Student: The target is a bacterial addiction module toxin of the HicA family: MPKIPQIKPRDVEKVLLKEGFVDRTTKSSHVVFVHKDGRRTVVPVHNKPVSTGTLRAILRQAKISVEDFLEEV

The starting nanobody, numbered sequentially along its chain: QVQLQESGGGLVQPGGSLRLSCAASGSIDDFDFLGWYRQDPGKGRELVALILGGRSTFYAGSVKGRFTISRDNAKNTVYLEMSSLKPEDTAVYYCNALLIDDDLEIEDFWGQGTQVTVSS

In silico complex, binder last:
């Protein structure tokens, strides 16, 4: 598994927007993202780095490989 | 752990209607996504319909105008009303639920599926 640098939720949101996801309903704790092709994921709202496990889960739901994510961040 | 159980599938003629139900074993109030996916043999699951926590809906282009997703939080149930069914709607239909919890962990739940066959 590639080593993942410190990634903040805003970094994940920017990549999702570049990939064509749009943000939808916002809760106080997280933002939901939907793509026109049916992919969906959620991203927490905070300024701390996301854990490696949370990042991998976000990307798995979005069907974005860690390698592709790291090229866009 | 929330468990999802689909029902309402079956054999129907082209142009017919079906209502799928997805009963959850617990509260669905706080899910970020509730939805229906379908799968042909040998293919990946494709989106049919989503209903978001704020009650917005999203439909695949191939079903828009024919299918309606809804939820009844009091019954912990998600529905898919299908009308004007076509042979290409034949698939196993899966209920799905997704949330991120207060510990920032993503939870993803799937039902076992219900077969819909539109006769040809």
């Amino acid at each position: 598994m590639p080593k993942i640098p410190q990634i903040k939720p805003r970094d994940v949101e920017k990549v999702l927007l570049k990939e064509g996801f749009v943000d939808r309903t916002t809760k106080s704790s997280h933002v939901v993202f939907v793509h026109k092709d049916g992919r969906r994921t959620v991203v927490p709202v905070h300024n701390k780095p996301v854990s490696t496990g949370t990042l991998r889960a976000i990307l798995r739901q979005a069907k974005i490989s860690v390698e592709d994510f790291l090229e866009e961040v | 752990q929330v468990q999802l159980q689909e029902s309402g599938g079956g054999l129907v003629q082209p142009g017919g209607s079906l209502r799928l139900s997805c009963a959850a074993s617990g509260s669905i109030d706080d899910f970020d996504f509730l939805g229906w996916y379908r799968q042909d043999p040998g293919k990946g699951r494709e989106l049919v319909a989503l209903i978001l926590g704020g009650r917005s809906t999203f439909y695949a282009g191939s079903v828009k105008g024919r299918f309606t997703i809804s939820r009844d939080n009091a019954k912990n149930t998600v529905y898919l009303e299908m009308s004007s069914l076509k042979p290409e709607d034949t698939a196993v239909y899966y209920c799905n639920a997704l949330l991120i919890d207060d510990d920032l962990e993503i939870e993803d739940f799937w039902g076992q599926g219900t077969q819909v066959t539109v006769s040809s």

Tutor: Every structure and outcome here is a computer prediction, with no lab measurement behind it.

Student: Is the F33R variant a stronger or weaker binder than the starting template?

Tutor: Much weaker, by prediction. In CDR1, F33 lies against target V32, V34, R40, T41 and V42. The variant has no reliable pose, but a positive charge probably suits neither the valines nor R40.

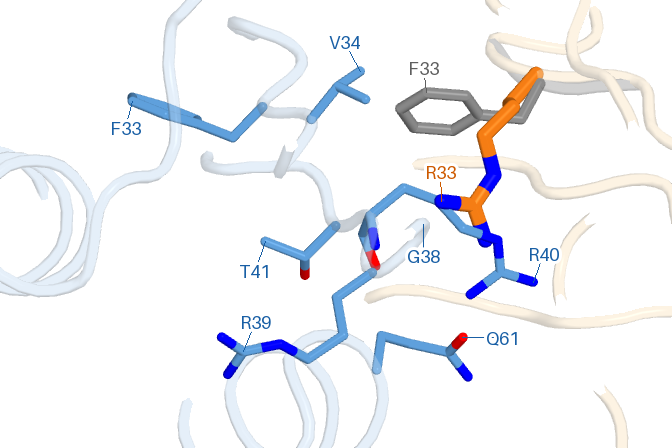
F33R overlaid on the template's pose near target V34 and R40, with the old side chain gray, the new one orange and target residues blue. In every panel, a dashed line is a polar contact in that particular model; the description keeps to bonds found in a majority of the models.

Student: Is I106R a poorer binder than the template?

Tutor: Yes, it is predicted to be far poorer. I106 in CDR3 nestles against target V42, A57 and I58. Arginine gives no dependable pose, plausibly because this greasy patch cannot accommodate its charge.

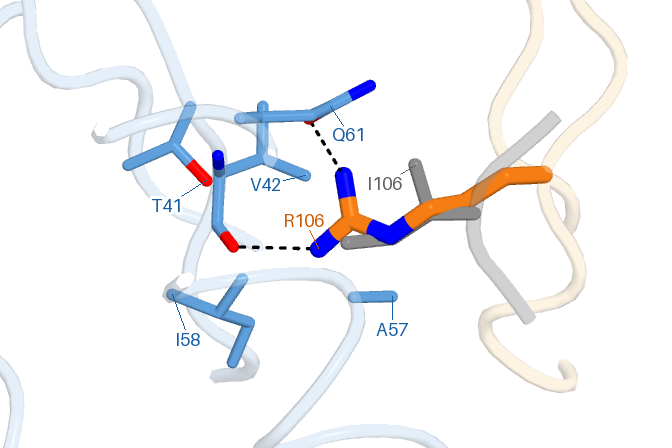
I106R beside target V42, A57 and I58.

Student: Identify the impact of F58W with D108I.

Tutor: Predicted binding strength drops sharply, and the pose becomes uncertain. F58 in CDR2 rests on target V34 and K36, while D108 in CDR3 forms a salt bridge with target R40 and a hydrogen bond with Q61. Isoleucine can make neither bond, though the bulkier tryptophan may also be responsible.

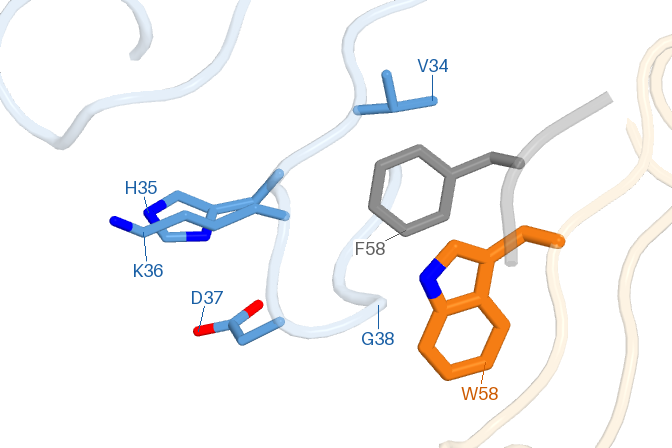
F58W beside target V34 and K36.

Student: I'm worried D32H might wreck binding. Should I be?

Tutor: Yes, binding is predicted to worsen. D32 in CDR1 pairs with target K27, hydrogen-bonds to H30 and touches V32 and V42. Histidine lacks the negative charge, which may explain why no clear pose emerges.

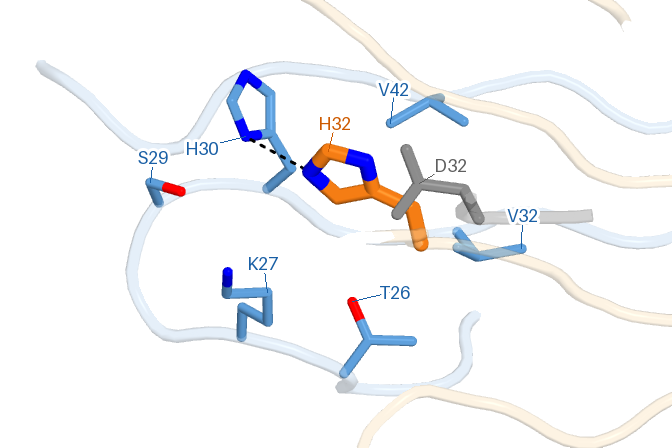
D32H near target K27 and H30.

Student: Is D30E with D32M stronger or weaker?

Tutor: Weaker in the prediction, with no settled pose. In the template, D30 of CDR1 has a backbone hydrogen bond to target K27, which glutamate could in principle keep. Methionine cannot replace D32's salt bridge, but the two effects are not separable.

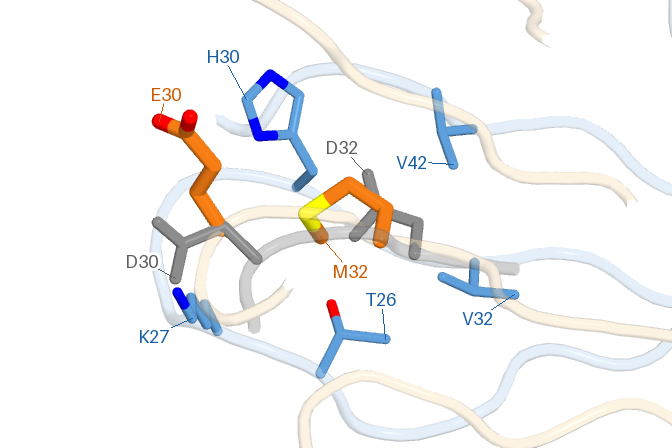
D30E and D32M near target K27 and H30.

Student: Does D30E with F33Q make a poorer binder?

Tutor: Yes, a poorer one is expected, and its placement is unclear. Glutamine puts a polar amide where the ring covers the target's valines. That is a plausible cost, though D30E may contribute.

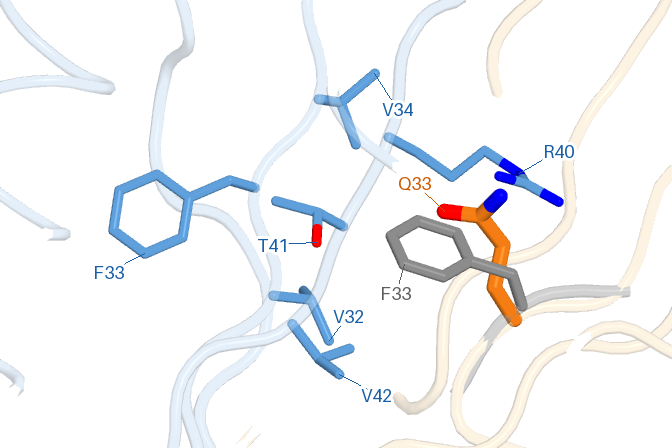
F33Q overlaid on the template's pose near target V32, V34 and V42.

Student: What is the impact of F33Y with L52Q?

Tutor: Computed binding strength decreases, with no trustworthy pose. Tyrosine adds a hydroxyl to the ring, and glutamine replaces a CDR2 leucine that leans on target R24. Both add polarity at packing contacts, so either could matter.

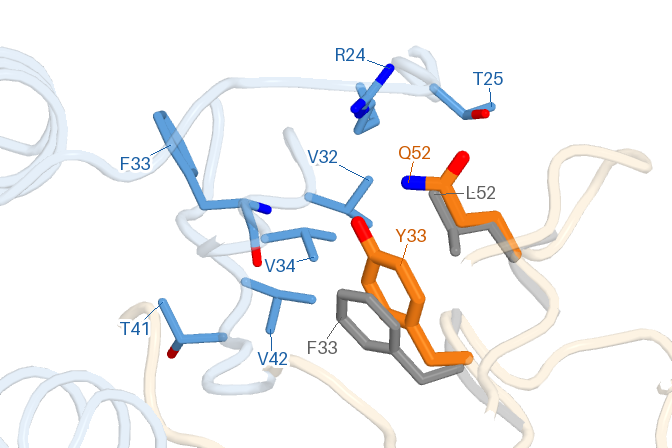
F33Y and L52Q overlaid on the template's pose near target R24, V32 and V34.

Student: Should I worry about F31L with L98V?

Tutor: Yes, binding is predicted to suffer. F31 in CDR1 only grazes target K27, while L98 in CDR3 contacts target R40 and Q61. Both mutations keep hydrophobic character, and without a credible new pose the loss is unexplained.

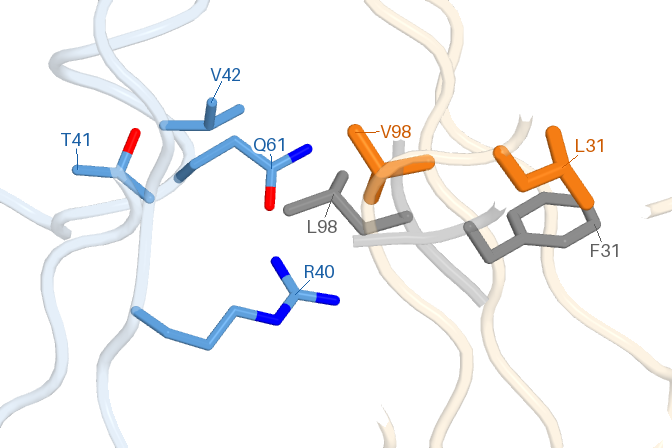
F31L and L98V, with target R40 and Q61.

Student: Is I106A stronger or weaker?

Tutor: Weaker, as modelled, and the pose is unresolved. Alanine is probably too small to fill the space against target V42, A57 and I58.

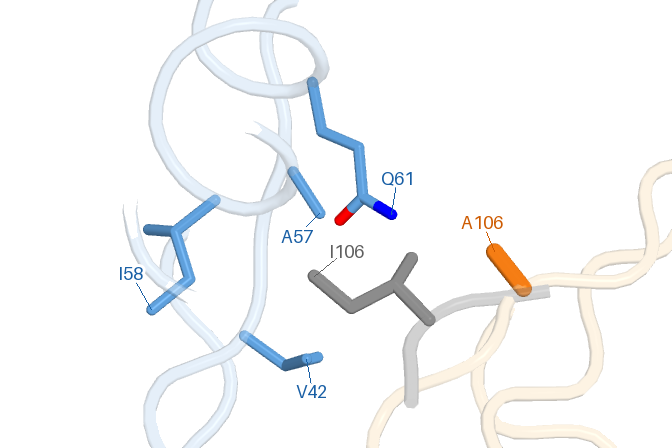
I106A beside target V42, A57 and I58.

Student: Is I106M a poorer binder than the template?

Tutor: Yes, predicted poorer, again without a firm pose. Methionine is hydrophobic and similar in size, but unbranched and flexible. Taken with arginine and alanine, this suggests the patch favors isoleucine's shape.

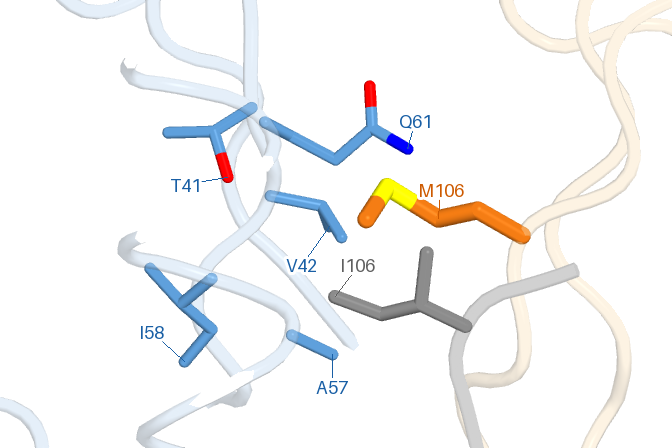
I106M near target V42, A57 and I58.

Student: Identify the impact of D32Y.

Tutor: Predicted binding strength falls, and no convincing pose appears. Like histidine and methionine, tyrosine is larger than aspartate and cannot form the salt bridge to target K27. Size, charge or both may matter.

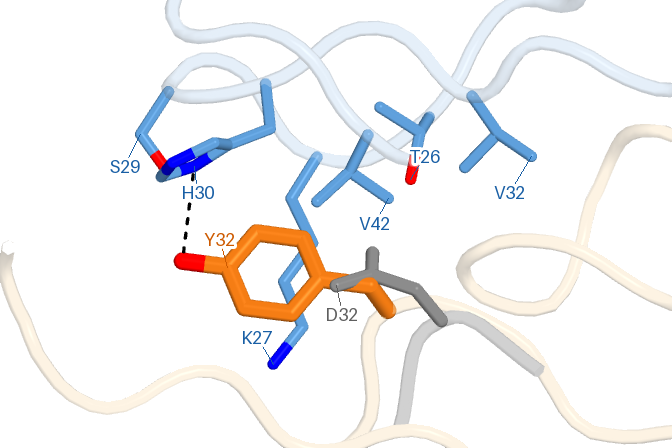
D32Y near target K27 and H30.

Student: Might G54S with S56D wreck binding?

Tutor: No, the pair should enhance it, according to the prediction. Neither CDR2 position has a steady target contact beforehand. S54 still has none, but D56 forms a salt bridge with target R24, while binder F33 loses touch with target V34. The new charge pair is the likely gain, though neither mutation is tested alone. This variant becomes the template.

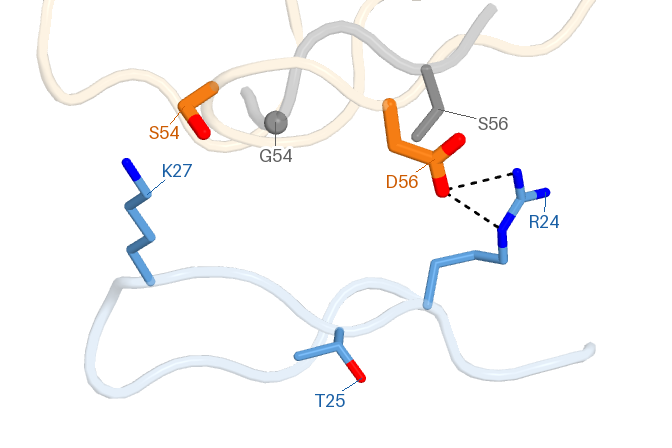
G54S and S56D near target R24, T25 and K27.

Student: Is D30N stronger or weaker than this template?

Tutor: Far weaker, by prediction. Here D30 has no steady contact, whereas N30 makes a backbone hydrogen bond to target K27, and binder D32 slips off target V32. The contacts hardly explain so large a drop; losing negative charge near K27 may contribute.

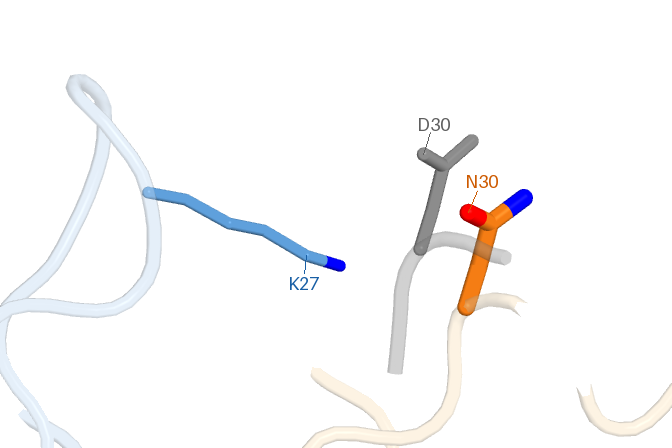
D30N beside target K27.

Student: Is F33E with F58H a poorer binder?

Tutor: Yes, predicted to be much poorer, with no dependable pose. F33 covers target V32, R40 and T41, and F58 covers V34 and K36. Making both positions polar probably sacrifices packing, even with an acid near R40.

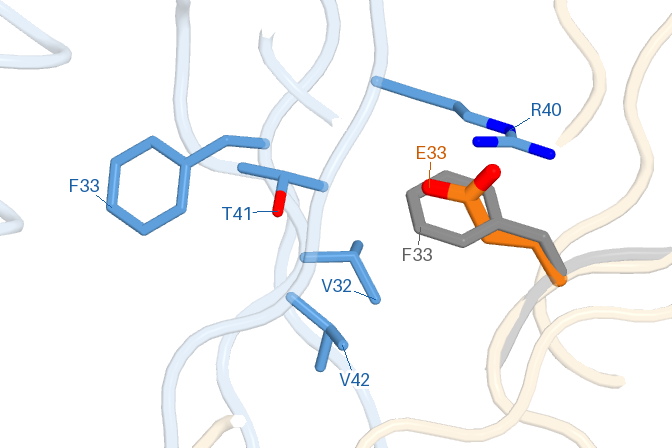
F33E overlaid on the template's pose near target V32 and R40.

Student: What is the impact of L98G?

Tutor: Predicted binding strength increases. L98 touches target Q61, while glycine makes no steady contact, and the pose shifts. Binder L52 gains target V34, and F58 gains V22 and H35. Meanwhile binder D32 loses its hydrogen bond to target H30 and its contact with V32, and F33 loses T41. Removing the side chain may let CDR2 settle closer. This is now the template.

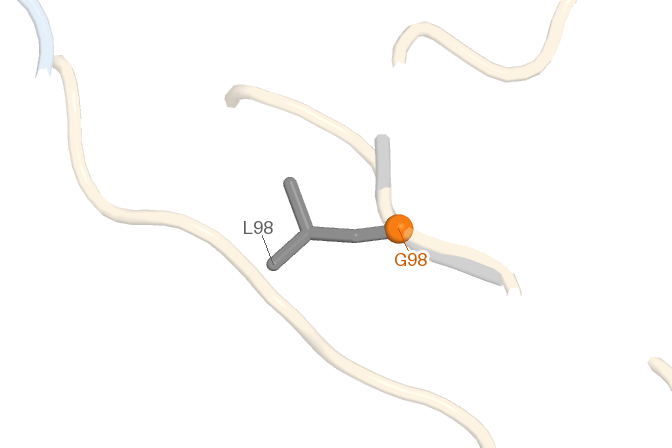
L98G, with the earlier binder overlaid on the new pose and no target residue close enough to draw.

Student: I'm worried about F31I. Should I be?

Tutor: No, it seems to leave predicted binding alone. Neither side chain steadily touches the target, which may explain the tolerance. Binder D56 adds packing against target R24 to no clear benefit, so the template keeps F31.

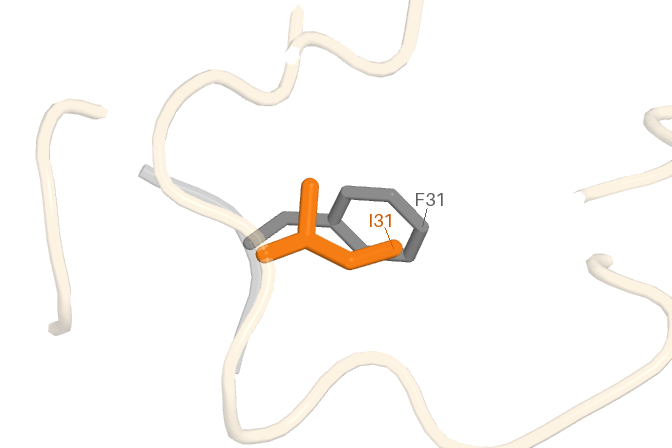
F31I, with no target residue close enough to draw.

Student: Is F33V with L50I stronger or weaker?

Tutor: Much weaker, as computed. Valine only brushes target V32 and R40, which F33 packs against. In CDR2, I50 keeps leucine's contact with target R40 and adds V34. Binder D56 and T57 gain hydrogen bonds to target T25 and R24, but binder L52 loses target V34 and I106 loses packing on Q61. The missing ring is a likely cause, though not isolated.

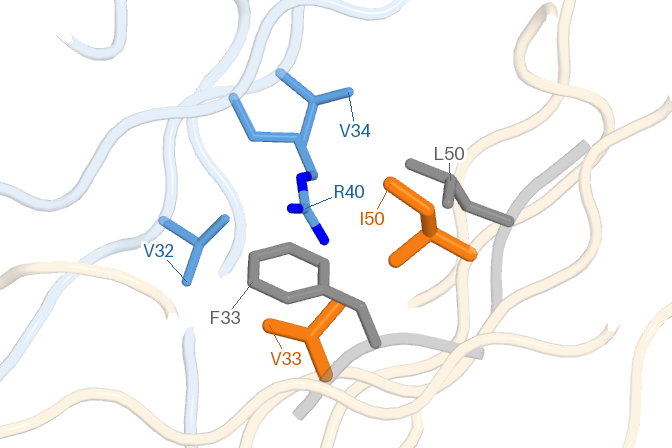
F33V and L50I near target V32, V34 and R40.

Student: Is G53N with F58L a poorer binder?

Tutor: Yes, poorer in the prediction. G53 in CDR2 grazes target T26, and asparagine has no steady contact. L58 keeps target V34 and K36 but loses V22 and H35. Binder L50 and D56 gain some packing, yet framework Y37 loses its hydrogen bond to target R40, and L52 leaves V34. Leucine may cover too little, or the loop may need glycine's flexibility.

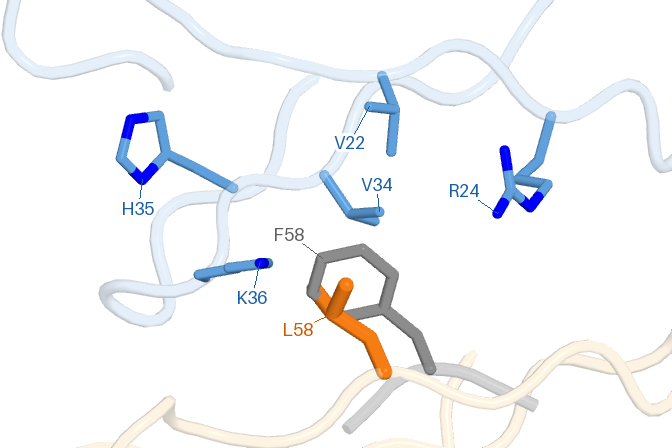
F58L near target V22, V34, H35 and K36.

Student: Identify the impact of L50Q with E105D.

Tutor: Predicted binding strength decreases greatly. Q50 trades packing on target R40 for a hydrogen bond to it. In CDR3, D105 keeps the salt bridge to target R60 but loses glutamate's contact with A57. Polar bonds apparently do not make up for the lost packing, though neither mutation can be singled out.

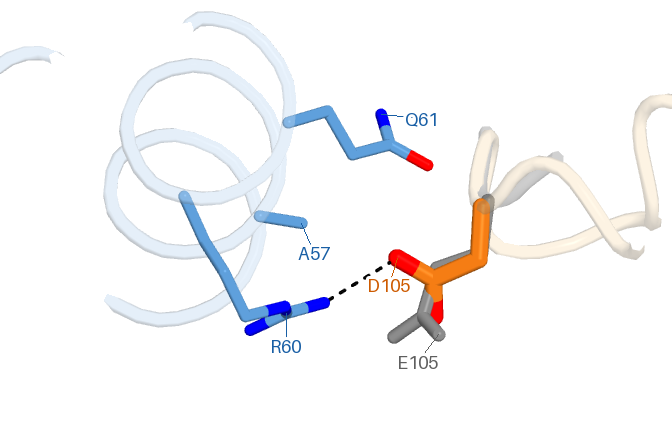
E105D near target A57 and R60.

Student: Which design is best overall?

Tutor: The one carrying G54S, S56D and L98G: QVQLQESGGGLVQPGGSLRLSCAASGSIDDFDFLGWYRQDPGKGRELVALILGSRDTFYAGSVKGRFTISRDNAKNTVYLEMSSLKPEDTAVYYCNAGLIDDDLEIEDFWGQGTQVTVSS

It is predicted to bind far better than the start, with moderate confidence in its interface.

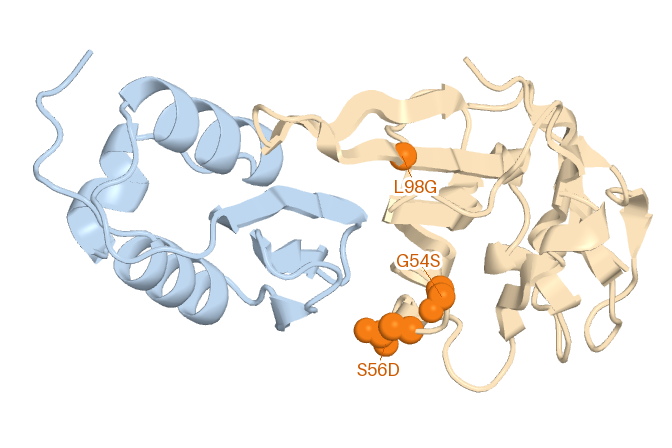
The final complex, with the target pale blue, the binder pale orange and side chains that differ from the start as orange spheres.

Student: What does this target want from a binder?

Tutor: The predictions favor acidic side chains facing its positive ones: binder D32 to target K27, D56 to R24, E105 to R60 and D108 to R40. Binder Y37 and N96 also hydrogen-bond to that R40.

They also favor well-fitted hydrophobic packing: binder F33 on target V32 and R40, F58 around V34, leucines at 50 and 52, and I100, L104 and I106 around target V42. At binder position 98, glycine is favored over leucine, perhaps because it leaves room.

They argue against arginine at binder positions 33 and 106, smaller or more flexible replacements for I106, and removing the acids at 30 and 32. Every variant that replaces F33 or F58 fares worse, although most of that evidence comes from paired mutations.